The target is ribonuclease VapC from Actinomycetospora.

Target sequence: MIVLDTNVVSDLARHRRPVALDDWIATEVDDIAVSAVSIAEVEAGIAIMPVGARREGVDGDVRFVVDDVLEGNVIDFDRAAAEQYGAVVAARRAAGRPISVPDAQIAAICRARGATLATRNTRDFEHTGVTVFDPSS

Starting binder: QHRGFLFAINPFRHARKTILKNPGLSRAEKQAIADAALADVRARLDAMDDDDDDDDEAEYIREGVEENRELLQALVDQ

Here is the predicted structure of the unmutated complex.
């Protein structure tokens, strides 16, 4: 299982994106999902946009990514993920590299599922115990 | 709202994943899945409202559709 970080979902929703990202999506055979944490981040970003055609278009593009490209595969921050969260925060603190709450929750979801994380910001997930890669590199 | 490349090729992606997840399918069953995906791709291409005829984008989509159709057929023929 591969979990997409917020920035990868946003990239898939945009009109212009790296060809490498399209090629990776087209050829990847493993299940691809997004966390509810990333959905919350995207929804918050949409909600603060001015009401109008652009906001409606972005909302539709995100819905297309989640519902069609990802086949509705959304992974919750559940009890099993919550039980991984402390280890993520502690490892980052021990490394002198504090992690944001959303990123720690995403890492905890990936740990609980044994999932690989696709992100453009691989440094943000160092020392989390999660295998990460940038699908647009 | 942009639905270009991924919108066009997603039925092929989904069909390939379905075949790979179900190794017990017969060749005839795999071919039926591939044929349904092709019909869906063709319907999606017809439904695409492209007032912005970018020849480079149209070529990119066409090449992606052909490549993904070939990948799917190769999997059926295994």
């Amino acid at each position: 299982m591969i979990v997409l970080d917020t920035n990868v979902v946003s990239d898939l929703a945009r009109h212009r994106r790296p060809v490498a990202l399209d090629d990776w999506i087209a050829t990847e055979v493993d299940d691809i999902a997004v966390s509810a944490v990333s959905i919350a981040e995207v929804e918050a970003g949409i909600a603060i946009m001015p009401v109008g055609a652009r906001r409606e278009g972005v909302d539709g593009d995100v819905r297309f990514v989640v519902d069609d490209v990802l086949e509705g595969n959304v992974i919750d921050f559940d009890r099993a993920a919550a039980e991984q969260y402390g280890a993520v925060v502690a490892a980052r603190r021990a490394a002198g590299r504090p992690i944001s709450v959303p990123d720690a929750q995403i890492a905890a979801i990936c740990r609980a599922r044994g999932a690989t994380l696709a992100t453009r910001n691989t440094r943000d997930f160092e020392h989390t115990g999660v295998t990460v890669f940038d699908p647009s590199s | 709202q942009h639905r270009g490349f991924l919108f066009a090729i997603n039925p092929f992606r989904h069909a390939r994943k379905t075949i790979l997840k179900n190794p017990g399918l017969s060749r005839a069953e795999k071919q039926a899945i591939a044929d349904a995906a092709l019909a869906d791709v063709r319907a999606r291409l017809d439904a695409m409202d492209d007032d912005d005829d970018d020849d480079d984008e149209a070529e990119y989509i066409r090449e992606g559709v052909e490549e993904n159709r070939e990948l799917l057929q190769a999997l059926v023929d295994q």

All structures and binding changes here are computed rather than measured, and each outcome reflects how a prediction model rates the mutant's interface.

What happens when the starting binder, our first reference, takes F7->Y in helix 1 and D53->I in a loop?

Result: The mutant scores above the reference and replaces it. Tyrosine keeps an aromatic ring against target F64, as phenylalanine did, and binder H2 now also rests on target D61. Position 53 has no lasting target contact with either side chain, and neither edit can be credited alone.

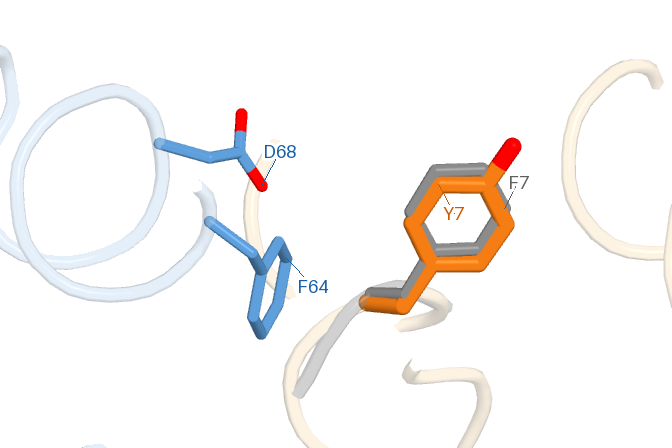
F7->Y beside target F64 and D68, with the old side chain gray, the new one orange and target residues blue. Only one of the repeated predictions is pictured each time, with dashes for its possible hydrogen bonds; only those that persist from model to model count as bonds in the text.

How does the binder fare with L20->N and K21->E, both in helix 1?

Result: It scores about level with the reference, which stays. Asparagine only grazes target V29, where leucine packed, and the charge reversal removes the salt bridge to target D31. The binder shifts, and new contacts, including binder Y7 against target D68, may offset the losses.

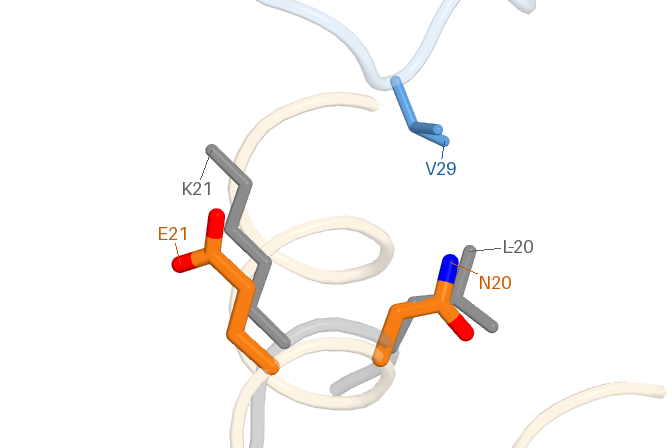
L20->N and K21->E near target V29, with the old binder laid onto the new pose.

What about R13->F and K21->W in the same helix?

Result: The calculation strongly disfavors this mutant and cannot place it reliably. In the reference, binder R13 hydrogen-bonds to the backbone of target I25 and V69, which a phenylalanine side chain cannot do. Since K21 has already given up its salt bridge without a net cost, R13 is the likelier cause, though tryptophan's bulk may contribute.

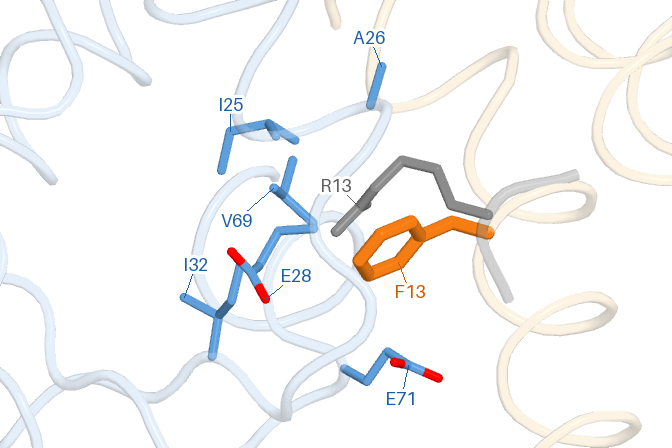
R13->F laid onto the earlier pose, among target I25, A26, E28, I32, V69 and E71.

Where do N10->T in helix 1 and D49->E in helix 2 take us?

Result: This mutant is predicted to bind much more tightly and becomes the reference. The shorter threonine packs against target D68, where asparagine made a hydrogen bond, while position 49 stays out of the interface. Binder L6 trades target V69 for L12, and binder R13 gains hydrogen bonds to the backbone of target E28 and D30. Helix 1 may be seated better, but the two edits are not tested separately.

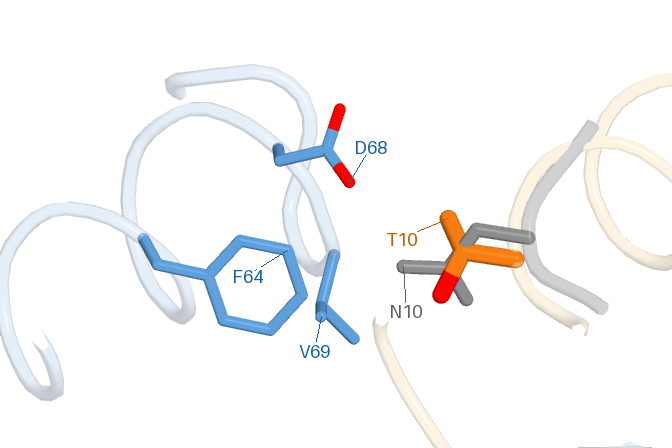
N10->T beside target F64, D68 and V69.

Now consider R62->L and L75->A in helix 3. What do they do?

Result: The mutant comes out ahead in the prediction, so both edits are carried forward. Neither position holds a target contact before or after. Elsewhere, binder Q1 settles on target F64 and binder K21 adds a salt bridge to target D30, while binder R13 loses its bond to target V69. The effect seems indirect, and the contacts do not reveal its cause.

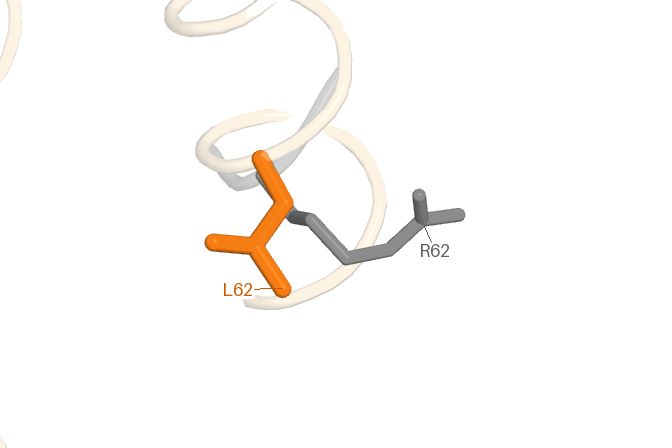
R62->L, with no target residue close enough to be drawn.

How does the prediction respond to F5->Q and L6->H, at the start of helix 1?

Result: The mutant scores far below the reference, with no trustworthy pose. Binder F5 had lain against target D22 and A26, and binder L6 against target L12, R17 and F64. Two polar replacements probably deprive this patch of the nonpolar surface it needs.

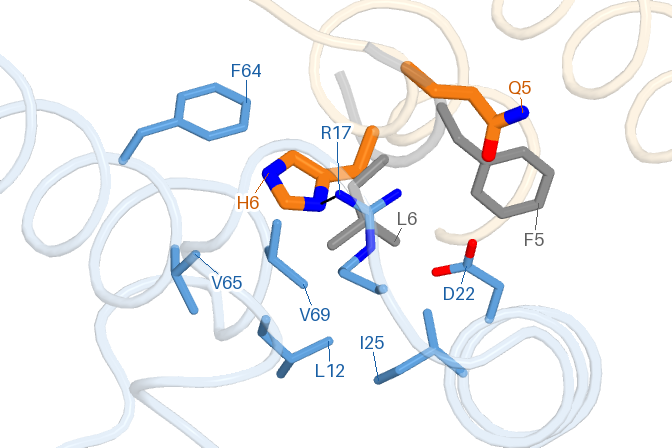
L6->H and F5->Q among target L12, R17, D22, I25, F64, V65 and V69.

Suppose we make H2->P in the opening loop and E49->A in helix 2. What follows?

Result: Predicted binding is weaker. Histidine touched target H15 and made a backbone hydrogen bond with target D61. Proline, which is rigid and has no backbone NH, keeps neither contact and sits on target F64, which binder Q1 leaves. Position 49 still makes no contact, so the loop edit is the more plausible cause.

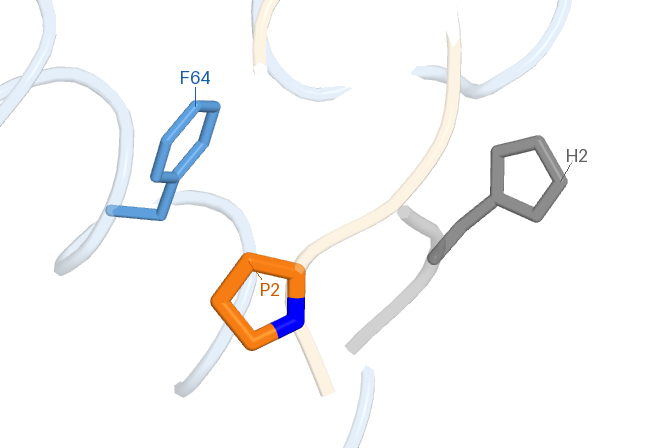
H2->P near target F64, with the old binder laid onto the new pose.

And if helix 3 takes A58->E and A75->L?

Result: The mutant falls behind in the prediction. Neither position engages the target, yet the contacts of binder Q1 with target F64 and binder K21 with target D30 disappear. Both arrived with the pair that included L75->A, hinting that alanine helps there, although A58->E clouds the comparison.

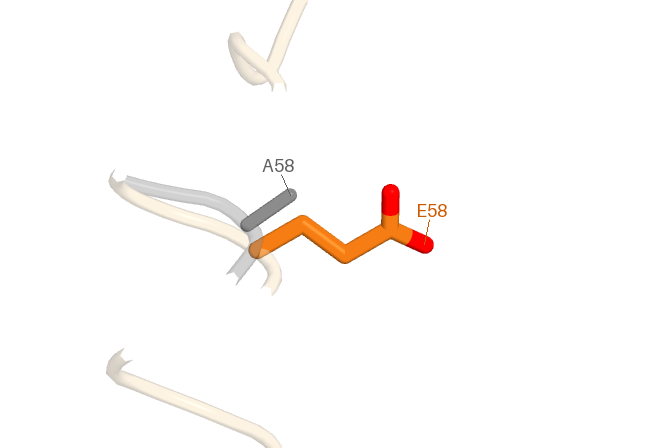
A58->E, with no target residue near enough to be drawn.

What comes of F5->L in helix 1 together with N68->H in helix 3?

Result: The calculation disfavors it by a wide margin. Leucine holds neither of phenylalanine's contacts with target D22 and A26, suggesting that a nonpolar side chain alone is not enough. Binder H68 packs on target A26, which asparagine only brushed, while binder I9 loses that contact.

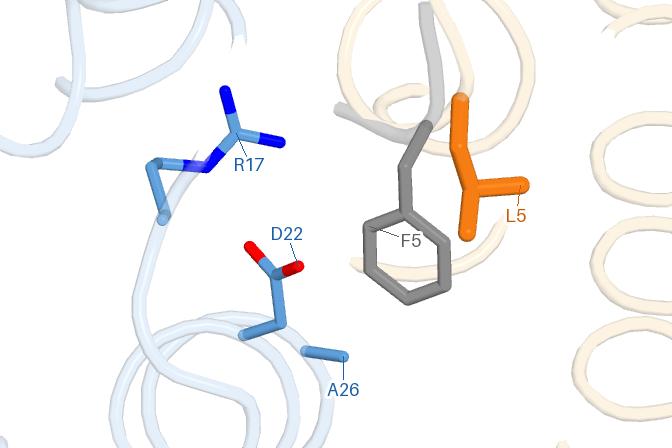
F5->L beside target R17, D22 and A26.

How do two tyrosines in helix 1, I9->Y and L20->Y, compare with the reference?

Result: They score far below it. Binder Y20 still packs on target V29, but Y9 loses isoleucine's contact with target A26, perhaps because the ring is too large for that spot. The opening loop also rearranges, and a new salt bridge from binder R3 to target D61 does not rescue the mutant.

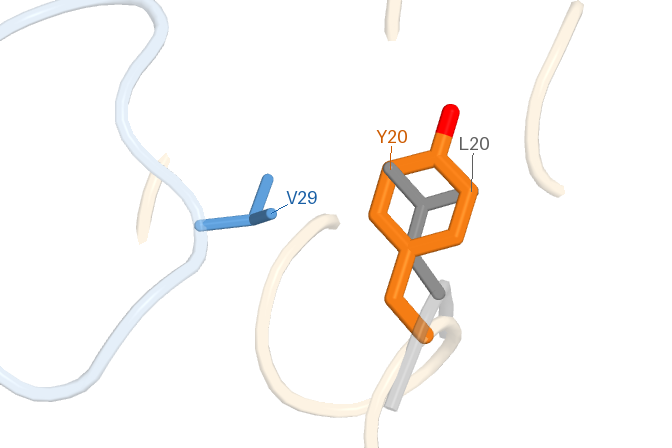
L20->Y beside target V29.

What do we get from H2->Y in the opening loop and L20->M in helix 1?

Result: Predicted binding is essentially unchanged, and the reference stays. Tyrosine preserves histidine's contact with target H15 and the backbone hydrogen bond with target D61, while methionine covers target V29 as leucine did. Both positions appear to accept a substitute that does the same job.

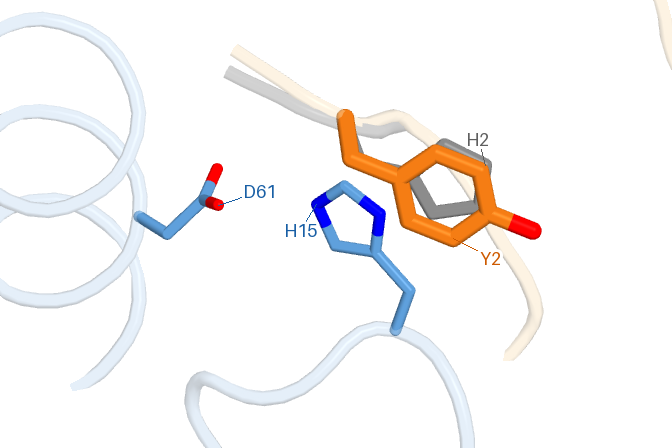
H2->Y beside target H15 and D61.

What if F5->L is paired with Y60->F in helix 3?

Result: The mutant comes out far behind in the prediction. Removing the hydroxyl of binder Y60 ends its hydrogen bond to target D22, and both new side chains merely skim that aspartate. Two large losses now share F5->L, which points toward the ring at position 5 and leaves the hydroxyl's own worth uncertain.

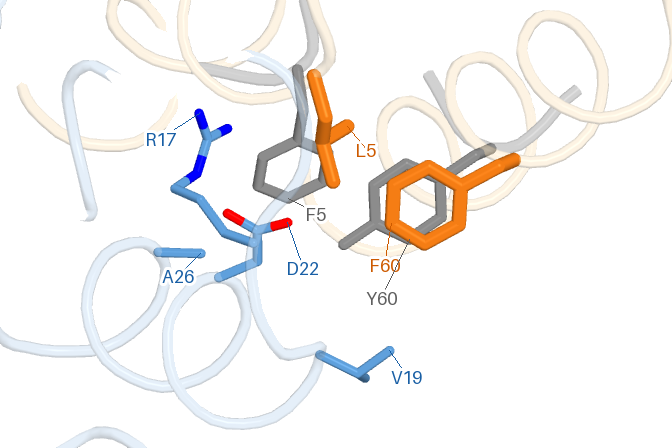
F5->L and Y60->F near target R17, V19, D22 and A26.

How does helix 1 respond to F5->A and K17->P?

Result: The mutant is heavily disfavored by the calculation, which finds no dependable pose. Alanine lacks the ring that covered target D22 and A26. Binder K17 had packed on target V29 and formed salt bridges with target D31 and E71, whereas proline has no charge and tends to kink a helix. Either edit could be responsible.

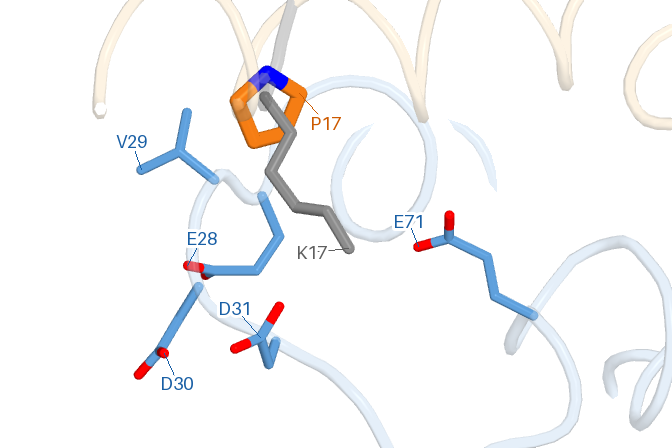
K17->P laid onto the earlier pose, near target E28, V29, D30, D31 and E71.

What is the effect of L6->E in helix 1 with R44->K in helix 2?

Result: Much weaker binding is predicted. Where leucine packed on target L12, R17 and F64, glutamate brings a negative charge close to target D22, and the two probably repel. Lysine keeps arginine's charge but loses its salt bridge to target D68, perhaps for lack of reach.

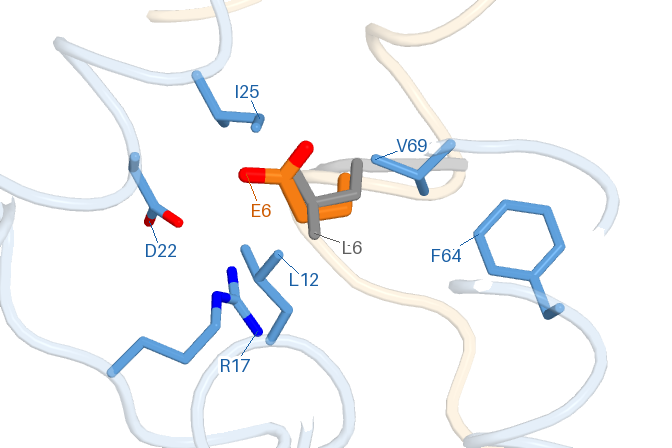
L6->E among target L12, R17, D22, I25, F64 and V69.

Where does a mutant with F5->S and H14->G in helix 1 stand?

Result: It scores far below the reference, and its placement is uncertain. Serine is small and polar where phenylalanine offered a broad face. Glycine removes the side chain that hydrogen-bonded to the backbone of target D68 and touched target E71, and it may also loosen the helix.

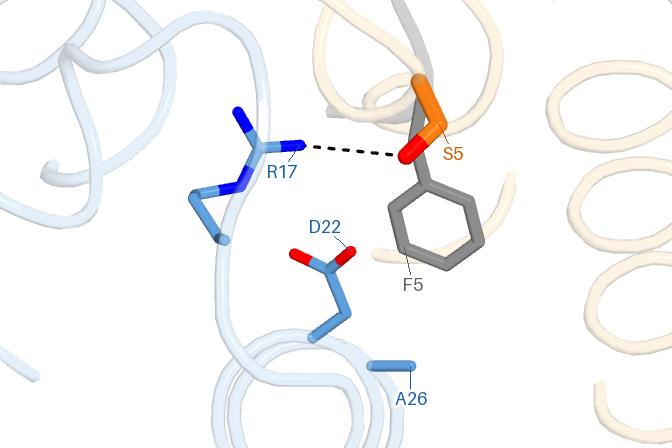
F5->S beside target R17, D22 and A26.

What happens with H14->T in helix 1 and R44->V in helix 2?

Result: The mutant is predicted to bind more weakly. Threonine loses histidine's bond to the backbone of target D68 and scarcely reaches target E71, while valine cannot form arginine's salt bridge to D68. This loss is milder than in the earlier mutants at either position, suggesting that their partner edits, F5->S and L6->E, contributed to those larger drops.

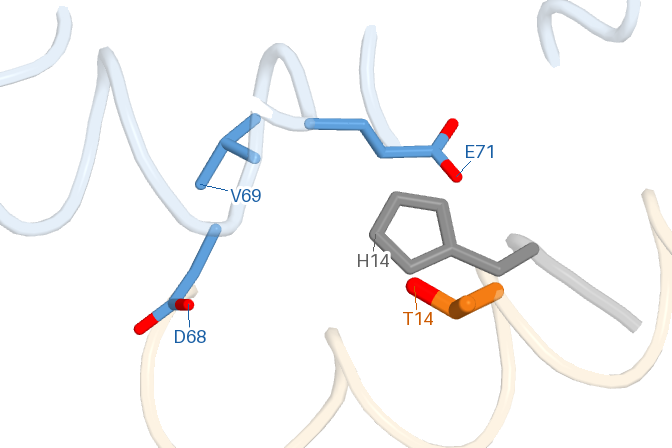
H14->T beside target D68, V69 and E71.

The best design overall is the standing reference, which carries F7->Y, N10->T, D49->E, D53->I, R62->L and L75->A. It scores far above the start, with a confidently predicted interface.

Final binder: QHRGFLYAITPFRHARKTILKNPGLSRAEKQAIADAALADVRARLDAMEDDDIDDDEAEYILEGVEENRELLQAAVDQ

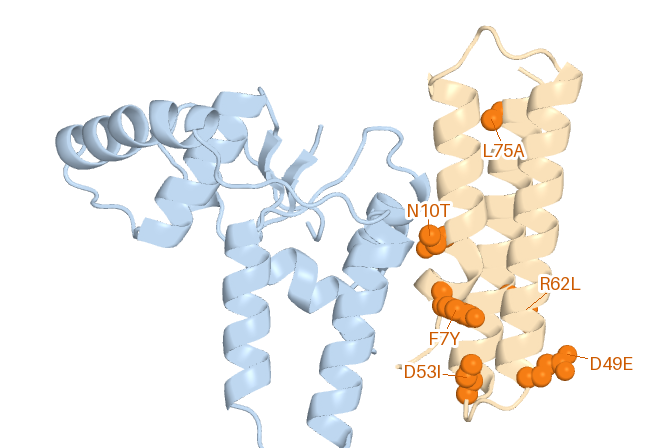
The final complex, with the target pale blue, the binder pale orange and side chains that differ from the start as orange spheres.

So what does this target want? The predictions favor a binder whose first helix carries the interface, with an aromatic F5 against target D22 and A26, a nonpolar L6 against target L12, R17 and F64, and a compact I9 on target A26. Binder Y7 on target F64 and T10 on target D68 belong to favored pairs of edits. Farther along, the favored design has binder R13 and H14 hydrogen-bonding to target backbone, K17 and R44 meeting target carboxylates, and Y60 offering its hydroxyl to target D22. Binder positions 20 and 21 seem more forgiving, and position 2 accepts histidine or tyrosine.

The calculations argue against smaller or polar side chains at binder position 5, polar or acidic ones at 6, a bulky ring at 9 or 13, proline at 2 or 17, and shorter side chains at 14 and 44. Because every edit comes with a partner, each of these preferences is an inference, best supported at position 5, where every replacement accompanies a large predicted loss.